# Tuning a minibinder against a Streptomyces DUF1876 protein

The target is a DUF1876 domain-containing protein from Streptomyces.

Target sequence: MWPAGLGATISGGHRTRCARRLPVTGTKSWQAQIDITETDSEVTAEARLSGTNGAPLVGNGTALCNPADENVPAIGDELAVARALSHLSHQLLNAAADDIEAHTHKPVERLRP

Starting binder: EDDDDDDGDFTKDSALKVIDKDEDKAEDLFDKAIDDDGDDELEERKDDVLSALQIIKDIVKSLS

Folding the sequences together gives this model.
Amino acid sequence: MWPAGLGATISGGHRTRCARRLPVTGTKSWQAQIDITETDSEVTAEARLSGTNGAPLVGNGTALCNPADENVPAIGDELAVARALSHLSHQLLNAAADDIEAHTHKPVERLRP
Amino acid sequence: EDDDDDDGDFTKDSALKVIDKDEDKAEDLFDKAIDDDGDDELEERKDDVLSALQIIKDIVKSLS
Repeated sequence: MWPAGLGATISGGHRTRCARRLPVTGTKSWQAQIDITETDSEVTAEARLSGTNGAPLVGNGTALCNPADENVPAIGDELAVARALSHLSHQLLNAAADDIEAHTHKPVERLRP
Repeated sequence: EDDDDDDGDFTKDSALKVIDKDEDKAEDLFDKAIDDDGDDELEERKDDVLSALQIIKDIVKSLS
């Protein structure tokens, strides 16, 4: 004869029902990661962008820190990052051209910086 | 007209001009392709690319 121990009785496996929606919308998101490396004389930035096409795209930029200027170091960071992002935009345009060519099977004129 | 009439730097404003040019080219490439074979997949790719370029521009603008 067992005394009735209360085992945890779990009732309530609830599934969130998928909402019925028009098949028109979805969240589009990009992940961006910016890495900054500072030395006494140089700032280097790497911008990585990940999205719909698998392989991440990378842009790089550099700014020189002149020790004679005594400027705020954050200015070098901003310049290096701006340069990395402009390079990244070129990579993204090239990826867009690749996507179009894969879809249409026709060559696309590429950007020449 | 404002060819090289920037007040200062070849830094943030120059980067924004580069990104704007890339955005315009990407839009043109997609619009031509969509006009040939306008389907939803290609329009979705256009929206993805342009939104990514806008994010890049917004980050550059936030650099103060």

Every structure and binding outcome here is computed rather than measured.

## The target's long helix, its tail and W30

Round 1. Binder A26 grazes target L93, and A52 rests on target W30. How does predicted affinity change with A26R and A52S?

Result: Predicted affinity falls sharply, and the starting design remains the parent, the best so far. No reliable pose emerges, so contacts cannot explain the loss.

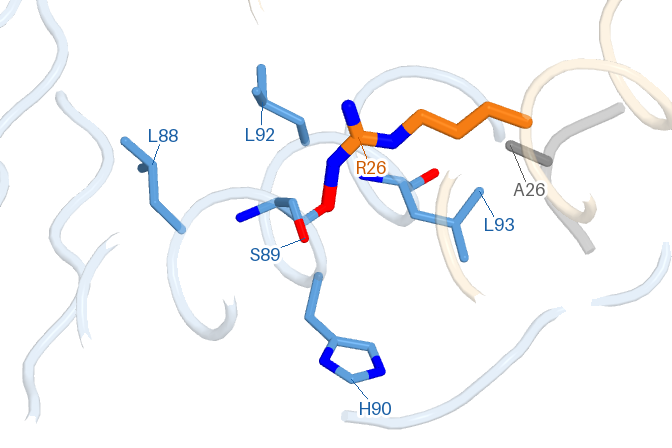
A26R near target L92 and L93, with the old side chain gray, the new one orange and target residues blue. Here and below, any dashes link polar atoms that lie close in one sampled model; only those that persist from model to model count as bonds in the text.

Round 2. Binder L29 touches target V108, and I55 touches target W30. Do L29Y and I55L send predicted binding up, down or flat?

Result: Up, and both mutations enter the parent. L55 still meets W30, while Y29 spans target L93, A97, V108, R110 and L111 and hydrogen-bonds to the L111 backbone. The ring plausibly bridges the target's helix and tail, though neither mutation is tested alone.

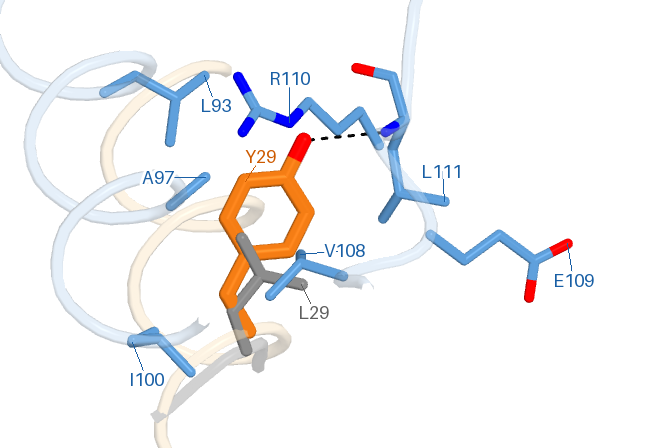
L29Y among target L93, A97, V108, R110 and L111.

Round 3. Binder D22 hydrogen-bonds to target S89 and H90, R45 pairs with target D99, and L53 touches target S89 and L92. Suppose D22P, R45Y and L53I were present. Would the predicted binder be poorer?

Result: Yes, far poorer. Y45 hydrogen-bonds to D99 in place of the salt bridge, I53 loses S89, and P22 keeps only packing contacts. Proline may also distort the binder's first helix.

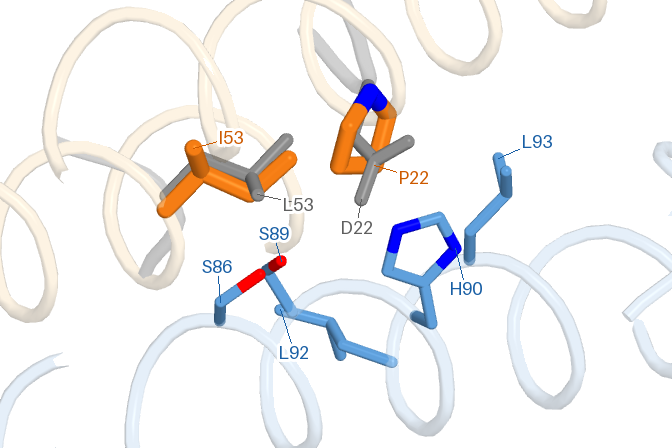
D22P and L53I beside target S89, H90, L92 and L93.

Round 4. Binder D37 grazes target T104, while D39 hydrogen-bonds to target H103 and L42 leans against it. Is predicted binding better after D37G, D39M and L42A, or not?

Result: Not better; about unchanged, so the parent stays. M39 lies against target I100 and H103, while G37 and A42 make no lasting contact. The new packing may offset the losses.

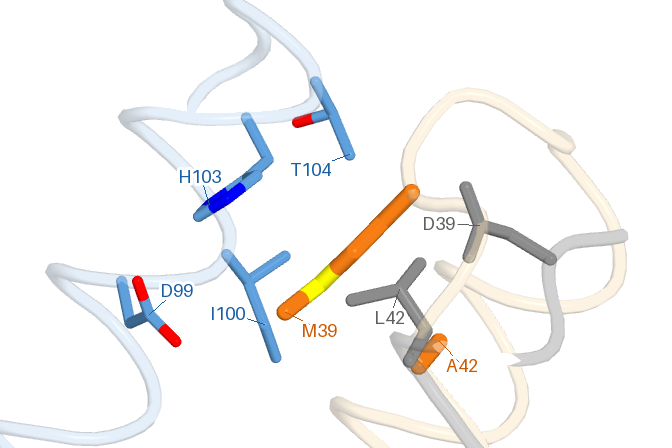
D39M and L42A near target I100 and H103, with the old binder overlaid on the new pose.

Round 5. Binder I19 touches target S89, Y29 bridges the target's helix and tail, and E41 touches target H103. What happens to predicted affinity with I19M, Y29R and E41L?

Result: It falls steeply. M19 adds target L85 and S86, and L41 keeps H103. R29 trades the tyrosine's contacts for a salt bridge and backbone hydrogen bond with target E109, perhaps a poor substitute for broad packing. Binder D22 also loses its bond to S89.

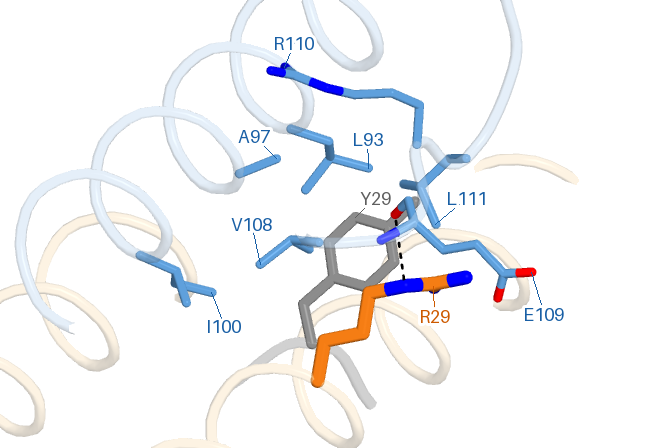
Y29R near target L93, V108, E109 and L111.

Round 6. Binder D5 has no stable contact, S51 hydrogen-bonds to target W30, and L53 touches target S89 and L92. Up, down or flat: how do D5E, S51A and L53F affect predicted binding?

Result: Up, and all three join the parent. E5 stays free and A51 only brushes W30, but F53 adds target L93. Binder D48 gains hydrogen bonds to target S29 and W30, and binder K25 reaches target P113. The larger ring may cover the leucines better, although its share is not isolated.

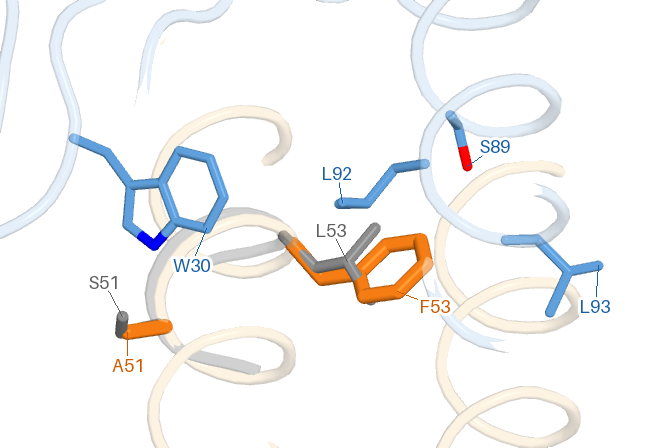
L53F and S51A with target W30, S89, L92 and L93.

## Around target S89 and H90, and the flanking loops

Round 7. Binder I19 touches target S89, D22 bonds to target S89 and H90, and L55 covers target T25, G26 and W30. Suppose I19L, D22F and L55V were present. Would predicted binding be poorer?

Result: Yes, poorer. L19 adds target S86, but F22 packs without hydrogen bonds and V55 hardly reaches W30. Lost polar bonds and shorter reach may both contribute.

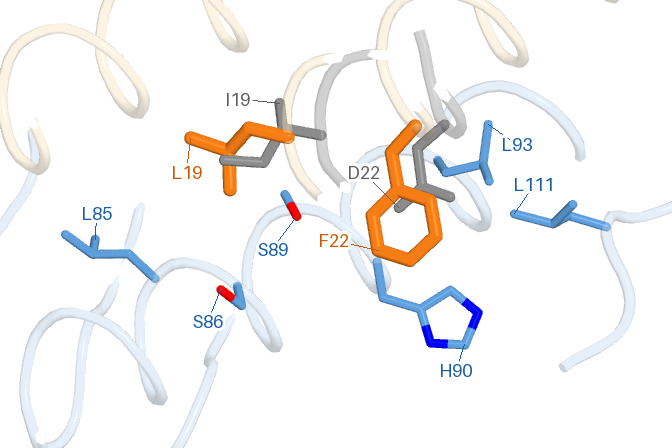
D22F and I19L near target S86, S89, H90 and L93.

Round 8. Binder I19, D22 and L55 start from those same contacts. Is modelled binding better after I19V, D22A and L55A?

Result: No, it is much worse. V19 keeps target S89, A22 touches target S89 and L93 without hydrogen bonds, and A55 disengages. Together, the smaller side chains probably give up too much contact.

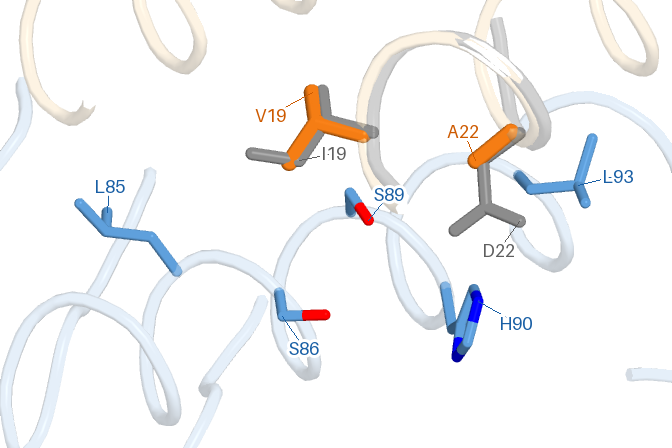
D22A and I19V beside target S89, H90 and L93.

Round 9. Binder K25 lies along target L93 and L111 to P113, D39 bonds to target H103, and D48 bonds to target S29 and W30. How does predicted affinity respond to K25T, D39E and D48E?

Result: It holds roughly steady, and the parent stays. T25 retains L93 and L111, E39 lets go, and E48 keeps only a backbone hydrogen bond with W30. The lost contacts seem dispensable, perhaps because water competes for them.

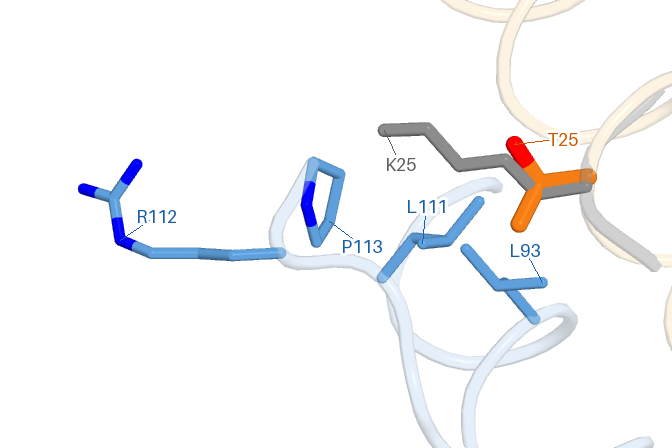
K25T with target L93, L111, R112 and P113.

Round 10. Binder F10 sits against target L79, A82 and R83, A15 against target A82, and L55 against target T25, G26 and W30. Is predicted binding up, down or flat with F10Y, A15G and L55P?

Result: Far down. Y10 adds hydrogen bonds to target S86 and the A82 backbone, but G15 and P55 lose their contacts. Glycine and proline may also destabilize the binder's helices.

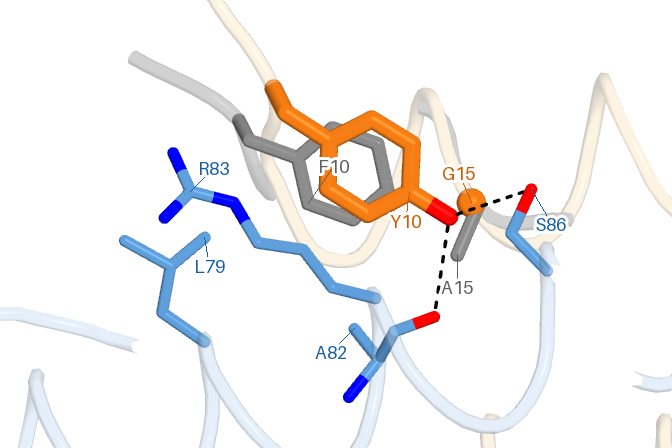
F10Y and A15G near target L79, A82, R83 and S86, with the old binder overlaid on the new pose.

## Target L92 and its surroundings

Round 11. Binder D37 has no lasting contact, and V49 rests on target L92 and A96. Suppose D37E and V49T were present. Would a poorer binder be expected?

Result: No, about as good as before, and the parent is kept. E37 touches target T104 and forms a salt bridge with target K106, while T49 only skims L92 and A96. The effects may cancel, or both may be small.

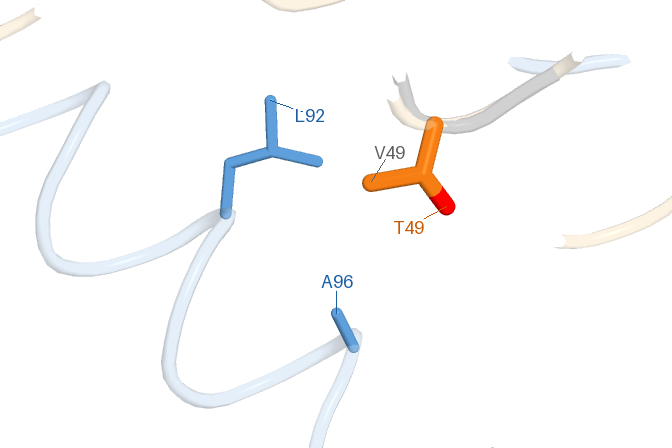
V49T beside target L92 and A96.

Round 12. Binder D22 bonds to target S89 and H90, and A52 touches target W30 and L92. Is predicted binding better after D22N and A52G, or not?

Result: Not better; essentially unchanged, so neither is kept. N22 loses H90 but still hydrogen-bonds to S89, which may suffice. G52 just brushes its former partners.

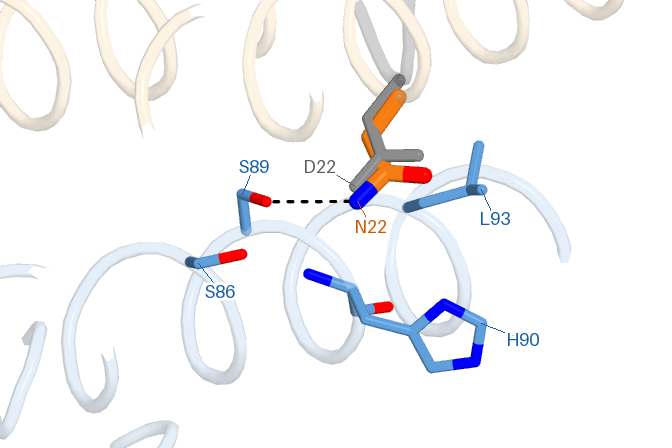
D22N with target S86, S89, H90 and L93.

Round 13. Binder D48 bonds to target S29 and W30, V49 touches target L92 and A96, and A52 touches target W30 and L92. How do D48F, V49A and A52D change predicted affinity?

Result: It falls. F48 trades the hydrogen bonds for packing against target K28, A49 loses contact, and D52 meets target L49 and L92. A charge among leucines is probably costly, though all three mutations could contribute.

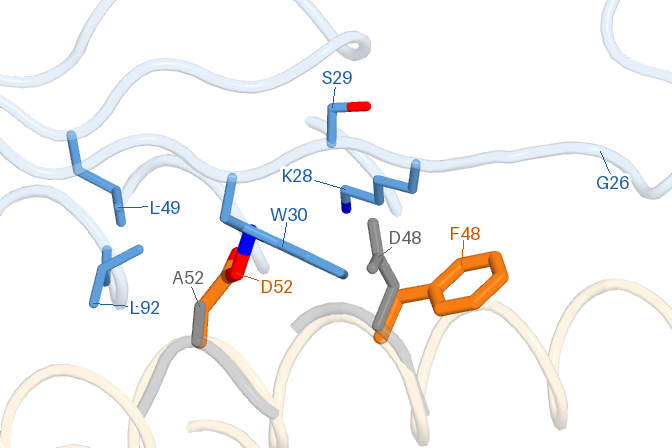
A52D and D48F near target K28, W30, L49 and L92.

Round 14. Binder V18 grazes target S86, S89 and H90, F30 touches target A96 and I100, and L55 covers target T25, G26 and W30. Up, down or flat: where do V18I, F30A and L55M take predicted binding?

Result: Flat, and the parent stands. I18 settles against S86, M55 adds target Q31 and A32, and A30 scarcely reaches I100. The added packing may compensate for the missing ring.

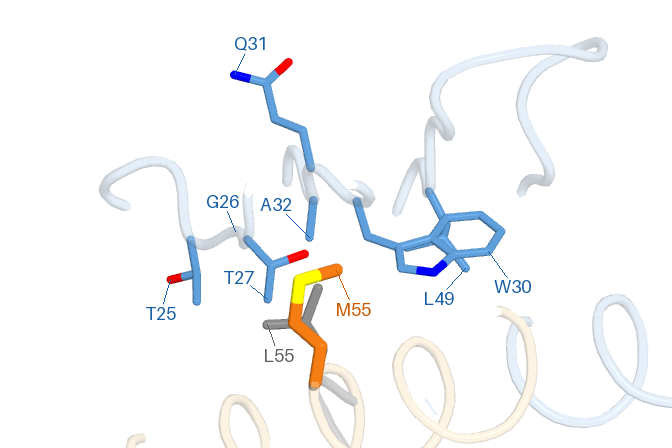
L55M among target T25, G26, W30, Q31 and A32.

Round 15. Binder D48 bonds to target S29 and W30, F53 covers target S89, L92 and L93, and I56 touches target L85 and L88. Suppose D48E, F53I and I56K were present. Would predicted binding be poorer?

Result: Yes, much poorer, with no dependable pose to inspect. D48E is tolerated in round 9, so suspicion falls on the lysine facing leucines and on the lost ring.

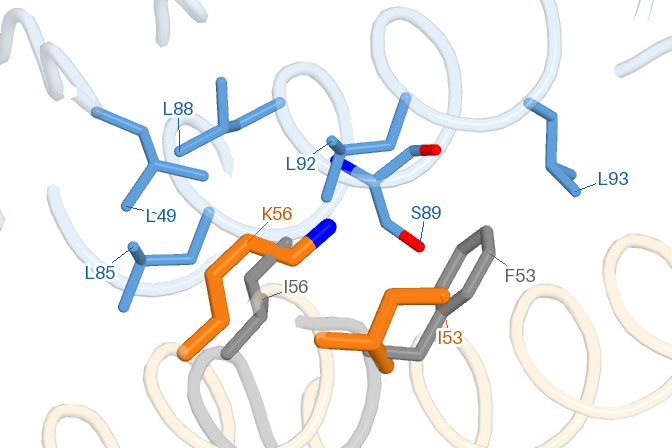
I56K and F53I near target L85, L88, L92 and L93.

Round 16. Binder D6 has no stable contact, and D22 bonds to target S89 and H90. Is computed binding better after D6Q and D22N?

Result: Not better; about the same, so the parent stays. Q6 remains free, and N22 again keeps the S89 bond, suggesting that the H90 bonds are optional.

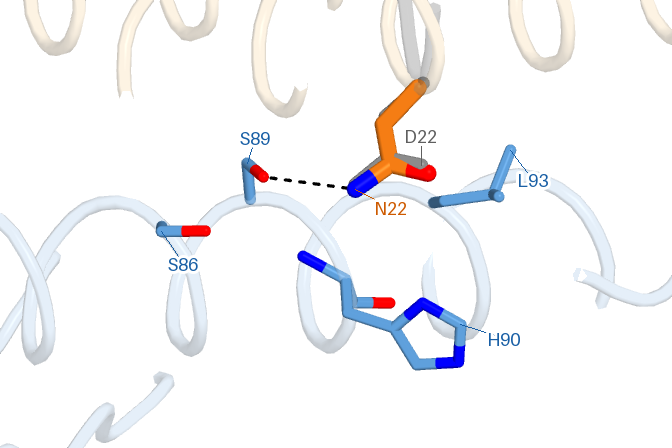
D22N beside target S89, H90 and L93.

## The whole interface

The best design comes from round 6 and carries D5E, L29Y, S51A, L53F and I55L. It is predicted to bind better than the start, with a confidently modelled interface.

Final binder: EDDDEDDGDFTKDSALKVIDKDEDKAEDYFDKAIDDDGDDELEERKDDVLAAFQLIKDIVKSLS

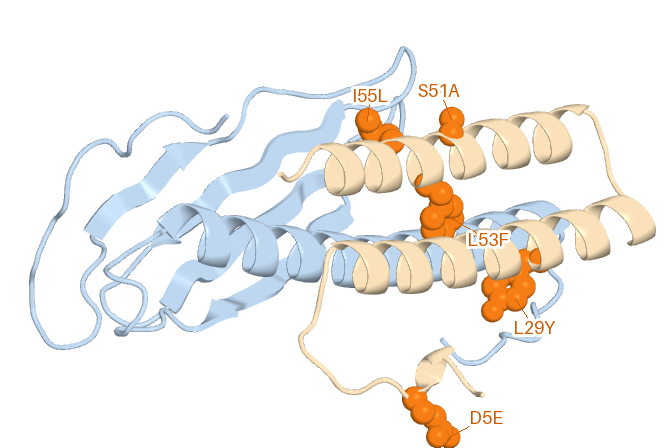
The final complex, with the target pale blue, the binder pale orange and side chains that differ from the start as orange spheres.

The mutations come in groups, so preferences at single positions are inferences. The predictions favor broad hydrophobic coverage of the target's long helix: tyrosine at binder position 29 to bridge to the tail, phenylalanine at 53 over target L92 and L93, and a nonpolar residue at 56 against target L85 and L88. Near target W30, they favor leucine or methionine at binder position 55 and a small nonpolar residue at 52. Binder position 22 suits aspartate or asparagine, either of which can hydrogen-bond to target S89.

Binder positions 25, 37 and 39 appear more forgiving. The predictions disfavor designs that put proline in the helices, place charges at 29, 52 or 56, or combine a nonpolar residue at 22 with a shortened side chain at 55.